# Substitutions in a minibinder against a Eubacteriales heme-degrading domain-containing protein

The target was a heme-degrading domain-containing protein from Eubacteriales, or possibly one domain of it: MATDYQEAIRILSEQEKILQFDSFTSEDAWKLGNIMVEEIRNQGIDLTVSIRKMNGHIIFAYASEGANLNHQNWTDRKFNMVSYMECSSLLATARAHFLGRSLVEDFGLNYEEYKLCGGGFPIRVNGCMTHVITVSALAHEKDHAFIVGCLEKFLGKKAPAMDMEIPML

The starting design was an 82-residue minibinder: SLSPEEEAEEAARELEEAFKELEEEIGPENVELVKELAEKYKKIRKKDWLAAIDIKWEIMMIFIDKKVDKELARKFFLALRR

The binder met the target mainly through its third and fourth helices. On the target, the site ran from Glu16, Lys17 and Arg124, across Tyr84, Met85 and Glu86, to a helix bearing Arg95 and Leu99 and a loop bearing Phe107. All structures and binding outcomes here were computed, not measured. Each candidate was built on and compared with the template, the best design up to that point.

Candidate 1. Leu50Ile changed a helix 3 residue that lay against target Ser13, and Arg74Glu a helix 4 residue that touched target Leu109. The candidate ranked worse. It could not be placed reliably on the target, so no contacts showed whether the altered branching or the charge reversal was responsible.

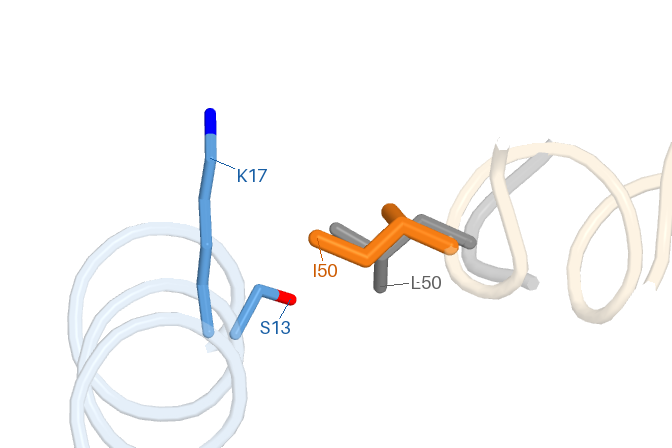
Binder Leu50Ile near target Ser13 and Lys17, with the old side chain in gray, the new one in orange and target residues in blue. Here and below, any dashes link polar atoms that lie close in one sampled model; the description keeps to bonds found in a majority of the models.

Candidate 2. Tyr41Asn replaced a helix 2 residue hydrogen-bonded to target Glu86, while Trp49Glu replaced a helix 3 ring resting on target Glu16, Lys17 and Arg124. Predicted affinity fell, and the binding geometry was uncertain. Asparagine may have been too short to reach target Glu86, and glutamate would offer little of tryptophan's packing surface.

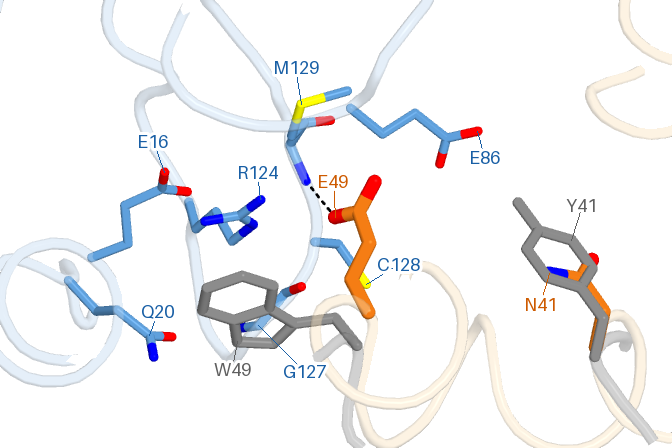
Binder Trp49Glu and Tyr41Asn, with target residues including Glu16, Gln20, Glu86 and Arg124.

Candidate 3. In helix 3, Asp54Lys reversed a charge paired with target Arg95, and Ile64Val shortened a side chain touching target Arg101 and Asp106. The modelled interaction got weaker, with no dependable arrangement to inspect. Repulsion between the lysine and target Arg95 was one plausible cause, and reduced packing by valine another.

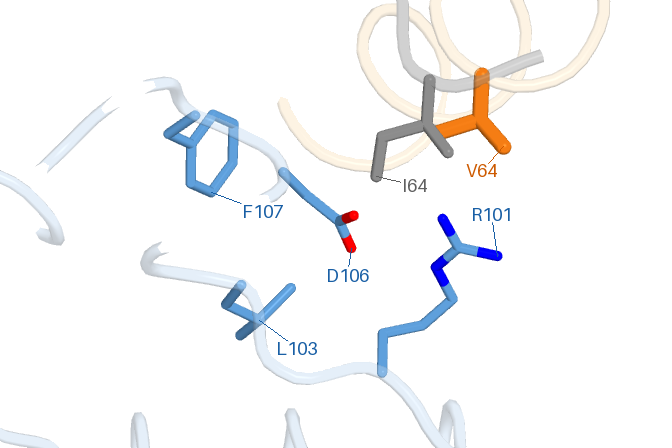
Binder Ile64Val beside target Arg101, Leu103, Asp106 and Phe107.

Candidate 4. Ile64Leu reshaped the side chain against target Arg101 and Asp106, and Ala73Ser changed a helix 4 residue that only grazed target Tyr84 and Phe107. The pair was predicted to stabilize the complex, and this candidate became the template. Binder Leu64 kept the old contacts and reached target Phe107, as did binder Ser73, while binder Trp57 picked up target Met85. Closer packing around the phenylalanine probably helped, though the gain could not be assigned to either substitution alone.

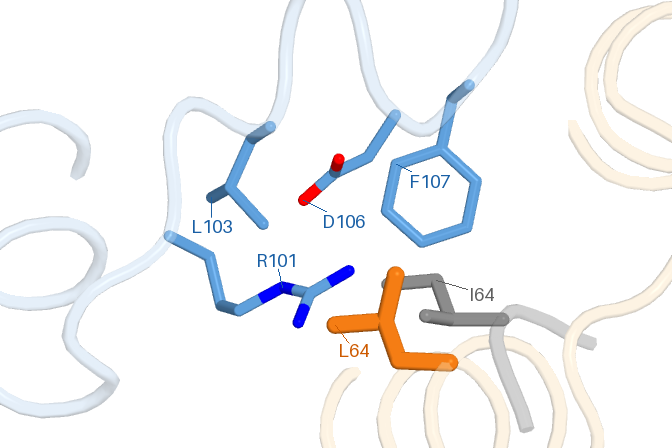
Binder Ile64Leu beside target Arg101, Leu103, Asp106 and Phe107.

Candidate 5. Met61Lys and Phe77Lys put lysines where methionine had touched target Leu99 and phenylalanine had lain against target Tyr84 and Phe107. The predicted effect was strongly negative, and the binder's position was left unresolved. Both substitutions brought charge to largely nonpolar surfaces, where shedding water would probably be costly.

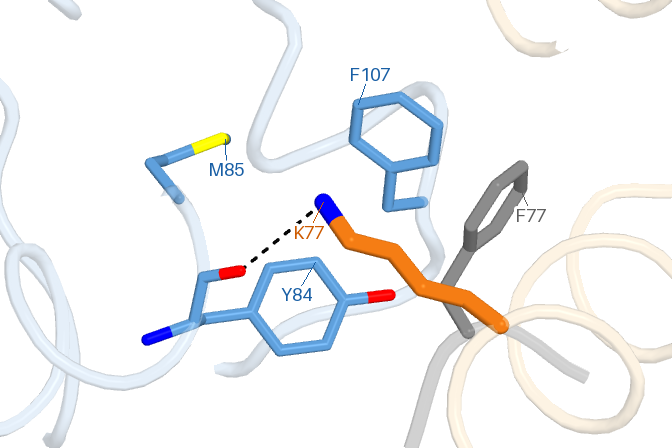
Binder Phe77Lys with target Tyr84, Met85 and Phe107.

Candidate 6. Met60Asn changed a helix 3 residue nestled among target Tyr84, Met85 and Phe107, and Ser73Asp changed another neighbor of that phenylalanine. This candidate ranked far worse and gave no trustworthy model of the complex. A short amide and a carboxylate were probably poor partners for this hydrophobic patch, even though it had accommodated a small, neutral serine.

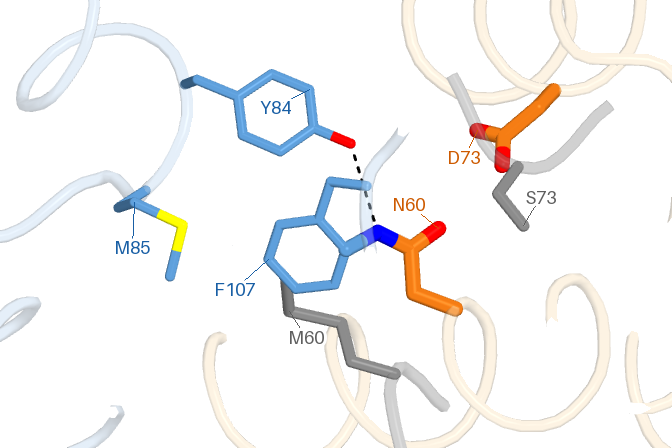
Binder Met60Asn and Ser73Asp with target Tyr84, Met85 and Phe107.

Candidate 7. Ile53Phe enlarged a helix 3 residue touching target Glu86, and Lys70Ile replaced a helix 4 residue salt-bridged to target Glu105. Predicted affinity dropped. The new ring lay against target Arg95, the isoleucine met target Gly108, and binder Phe77 lost contact with target Tyr84. Either the missing salt bridge or a shift to accommodate the ring could have accounted for it.

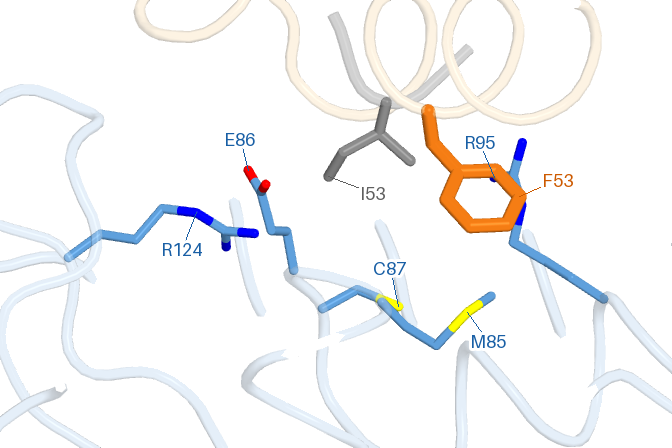
Binder Ile53Phe among target Met85, Glu86, Cys87, Arg95 and Arg124.

Candidate 8. Lys46Asn changed a loop residue touching target Cys128, and Ile53Leu moved a branch point in the side chain against target Glu86. The candidate ranked better and became the template. Asparagine retained the cysteine contact, leucine shifted onto target Cys87, and binder Arg45 lost its salt bridge to target Glu86. Leucine may have fitted better than isoleucine or phenylalanine, but the contacts did not clearly explain the gain.

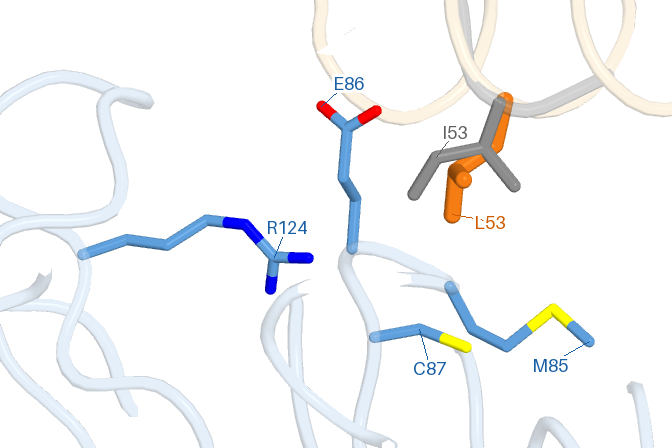
Binder Ile53Leu among target Met85, Glu86, Cys87 and Arg124.

Candidate 9. Lys56Met replaced a helix 3 lysine that hydrogen-bonded to the backbone of target Tyr84 and paired with target Glu86; Met61Tyr changed the residue against target Leu99. The modelled interaction got much weaker. Methionine now touched target Met85, and tyrosine stayed on target Leu99. Losing the lysine's polar bonds was the likelier cause, although tyrosine's bulk could have contributed. New contacts from binder Arg45 to target Glu86 and from binder Arg81 to target Tyr84 did not compensate.

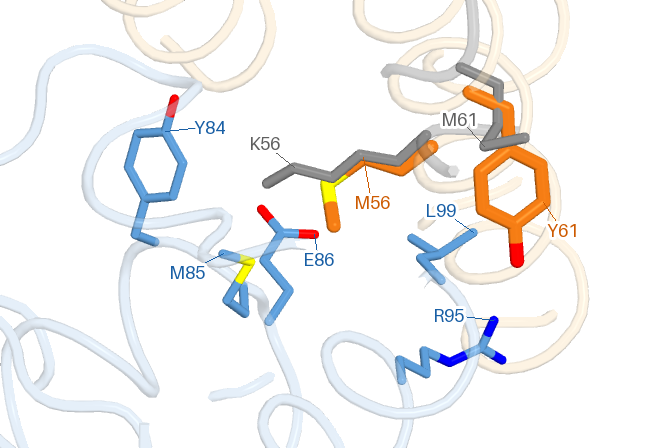
Binder Lys56Met and Met61Tyr with target Tyr84, Met85, Glu86, Arg95 and Leu99.

Candidate 10. Arg45Ile changed a loop residue that just brushed target Gly127. Arg74Glu changed one that lay along target Gly108 and Leu109 and shared a main-chain hydrogen bond with target Phe107. Together they were predicted to destabilize the complex markedly. Neither new residue held a consistent contact, and binder Tyr41 and Asn46 lost theirs. Binder Trp49 exchanged target Lys17 for Gln20, while binder Asp65 paired with target Arg101, suggesting that the binder had shifted. Arg74Glu, also present in candidate 1, was the stronger suspect, though never tested alone.

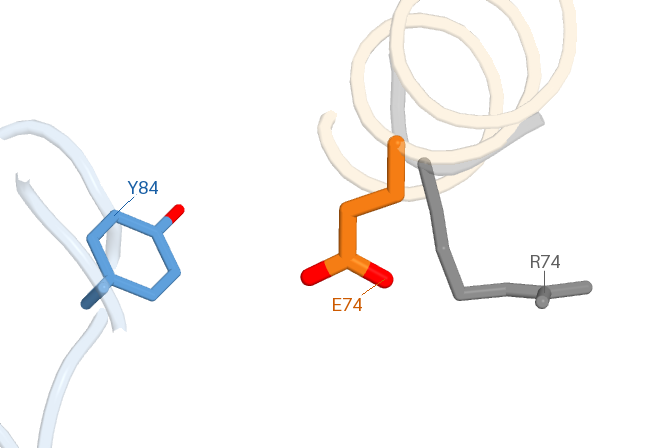
Binder Arg74Glu and target Tyr84, with the old binder superimposed on the new pose.

Candidate 11. Trp49Glu and Trp57Gln replaced two helix 3 rings, the first against target Glu16, Lys17, Arg124 and Gly127, the second against target Arg95, Leu99 and Leu103. Predicted affinity fell sharply, and no reliable binding mode emerged. The smaller polar side chains probably could not cover the surface that the indole rings had.

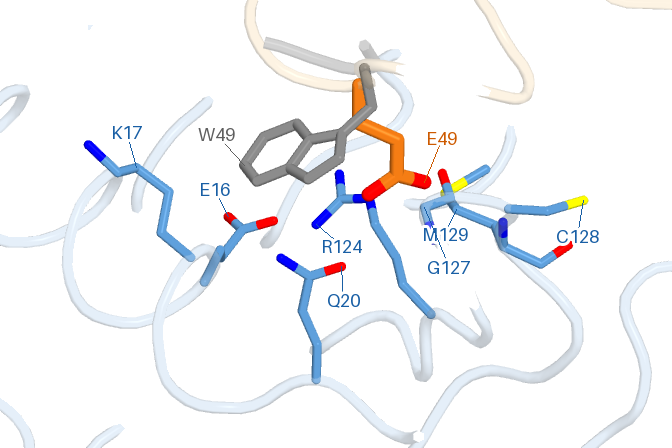
Binder Trp49Glu superimposed on the template's pose, with target residues including Glu16, Lys17, Arg124 and Gly127.

Candidate 12. Leu50Glu changed a residue that by now rested on target Lys17, and Arg81Ile replaced a helix 4 residue hydrogen-bonded to target Ser83. The predicted effect was positive, and both substitutions entered the template. Glutamate kept the packing on target Lys17 and added a salt bridge, while isoleucine settled against target Tyr84. Binder Arg45 regained target Glu86 and binder Trp49 reached target Gln20, although binder Asp54 lost its bridge to target Arg95. The new charge pair, the nonpolar packing or both may have supplied the gain.

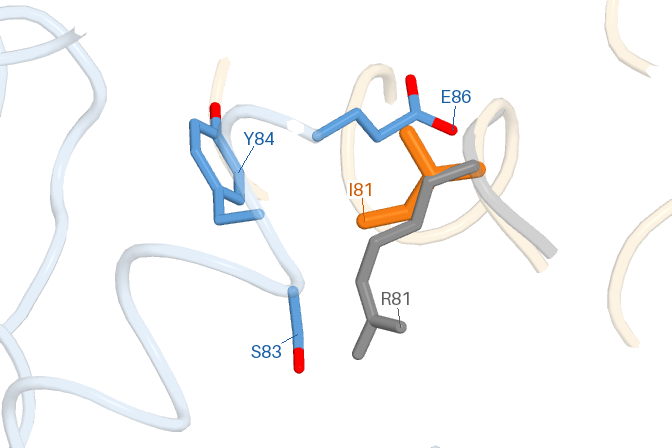
Binder Arg81Ile beside target Ser83, Tyr84 and Glu86.

Candidate 13. Tyr41Lys replaced a hydrogen-bond partner of target Glu86, and Met61Glu the residue against target Leu99. The ranking was essentially unchanged, so the template stayed. Lysine formed a salt bridge with target Glu86 as binder Arg45 lost its own, and glutamate still touched target Leu99. Among other shifts, binder Asp54 recovered target Arg95 and binder Arg74 lost its main-chain hydrogen bond. The gains and losses may simply have balanced.

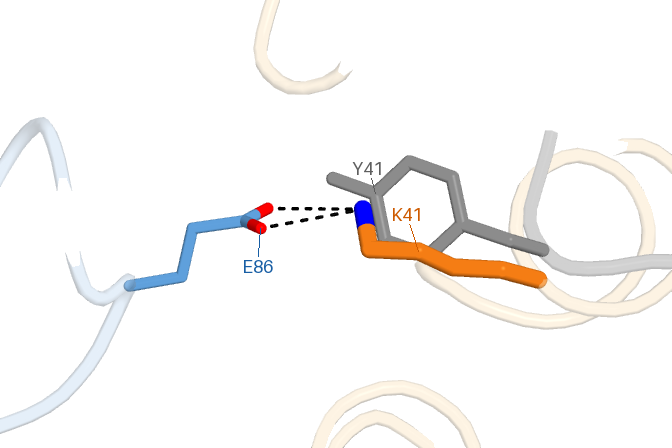
Binder Tyr41Lys beside target Glu86.

Candidate 14. Glu9Ala changed a helix 1 residue with no persistent target contact. Trp49Pro replaced the ring that lay against target Glu16, Gln20, Arg124 and Gly127 and hydrogen-bonded to that glutamine. The candidate ranked far worse. Alanine likewise made no lasting contact, proline kept only target Gly127, and binder Lys70 lost its packing against target Glu105. Removal of the indole was the most likely explanation.

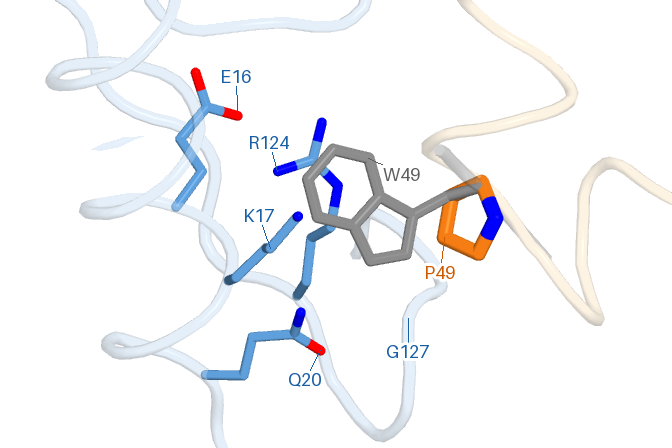
Binder Trp49Pro with target Glu16, Lys17, Gln20, Arg124 and Gly127.

Candidate 15. Trp49Pro, replacing the same ring against target Glu16, Gln20, Arg124 and Gly127, was combined with Met61Glu beside target Leu99. The modelled interaction became far weaker. Proline again reached only target Gly127, while glutamate preserved the leucine contact. Since Met61Glu had been tolerated in candidate 13, the result pointed once more to the tryptophan.

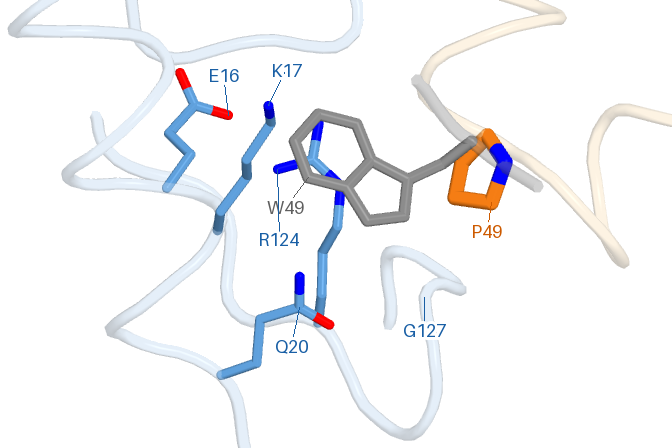
Target Glu16, Lys17, Gln20, Arg124 and Gly127 around binder Trp49Pro.

The best design was candidate 12, which ranked far better than the start and carried Lys46Asn, Leu50Glu, Ile53Leu, Ile64Leu, Ala73Ser and Arg81Ile.

Its sequence was: SLSPEEEAEEAARELEEAFKELEEEIGPENVELVKELAEKYKKIRNKDWEAALDIKWEIMMIFLDKKVDKELSRKFFLALIR

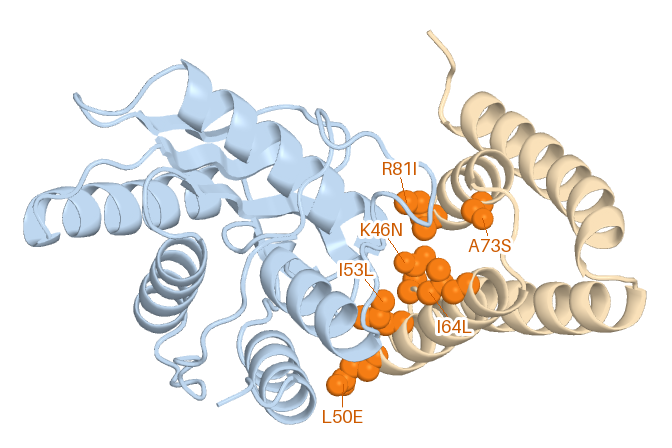
The final complex, with the target in pale blue, the binder in pale orange and side chains that differ from the start as orange spheres.

Because substitutions came in pairs, preferences at single positions remained inferences. The predictions favored a largely nonpolar binder face over target Tyr84, Met85 and Phe107, supplied by binder Met60, Leu64, Phe77 and Ile81, with a small, neutral Ser73 alongside. They also favored two broad aromatic anchors: binder Trp49 against target Glu16, Gln20 and Arg124, the best-supported preference, and binder Trp57 against target Arg95, Leu99 and Leu103.

Around that core, the favored binder had Lys56 for target Glu86 and the Tyr84 backbone, Glu50 for target Lys17, Lys70 for target Glu105, and Arg74 along target Gly108 and Leu109. Binder Asn46 and Leu53 were favored together, while positions 41 and 61 jointly tolerated lysine and glutamate. The predictions argued against shrinking the tryptophans, putting charged or short amide side chains against target Phe107, removing the amine at binder position 56, or reversing the charge at binder positions 54 or 74.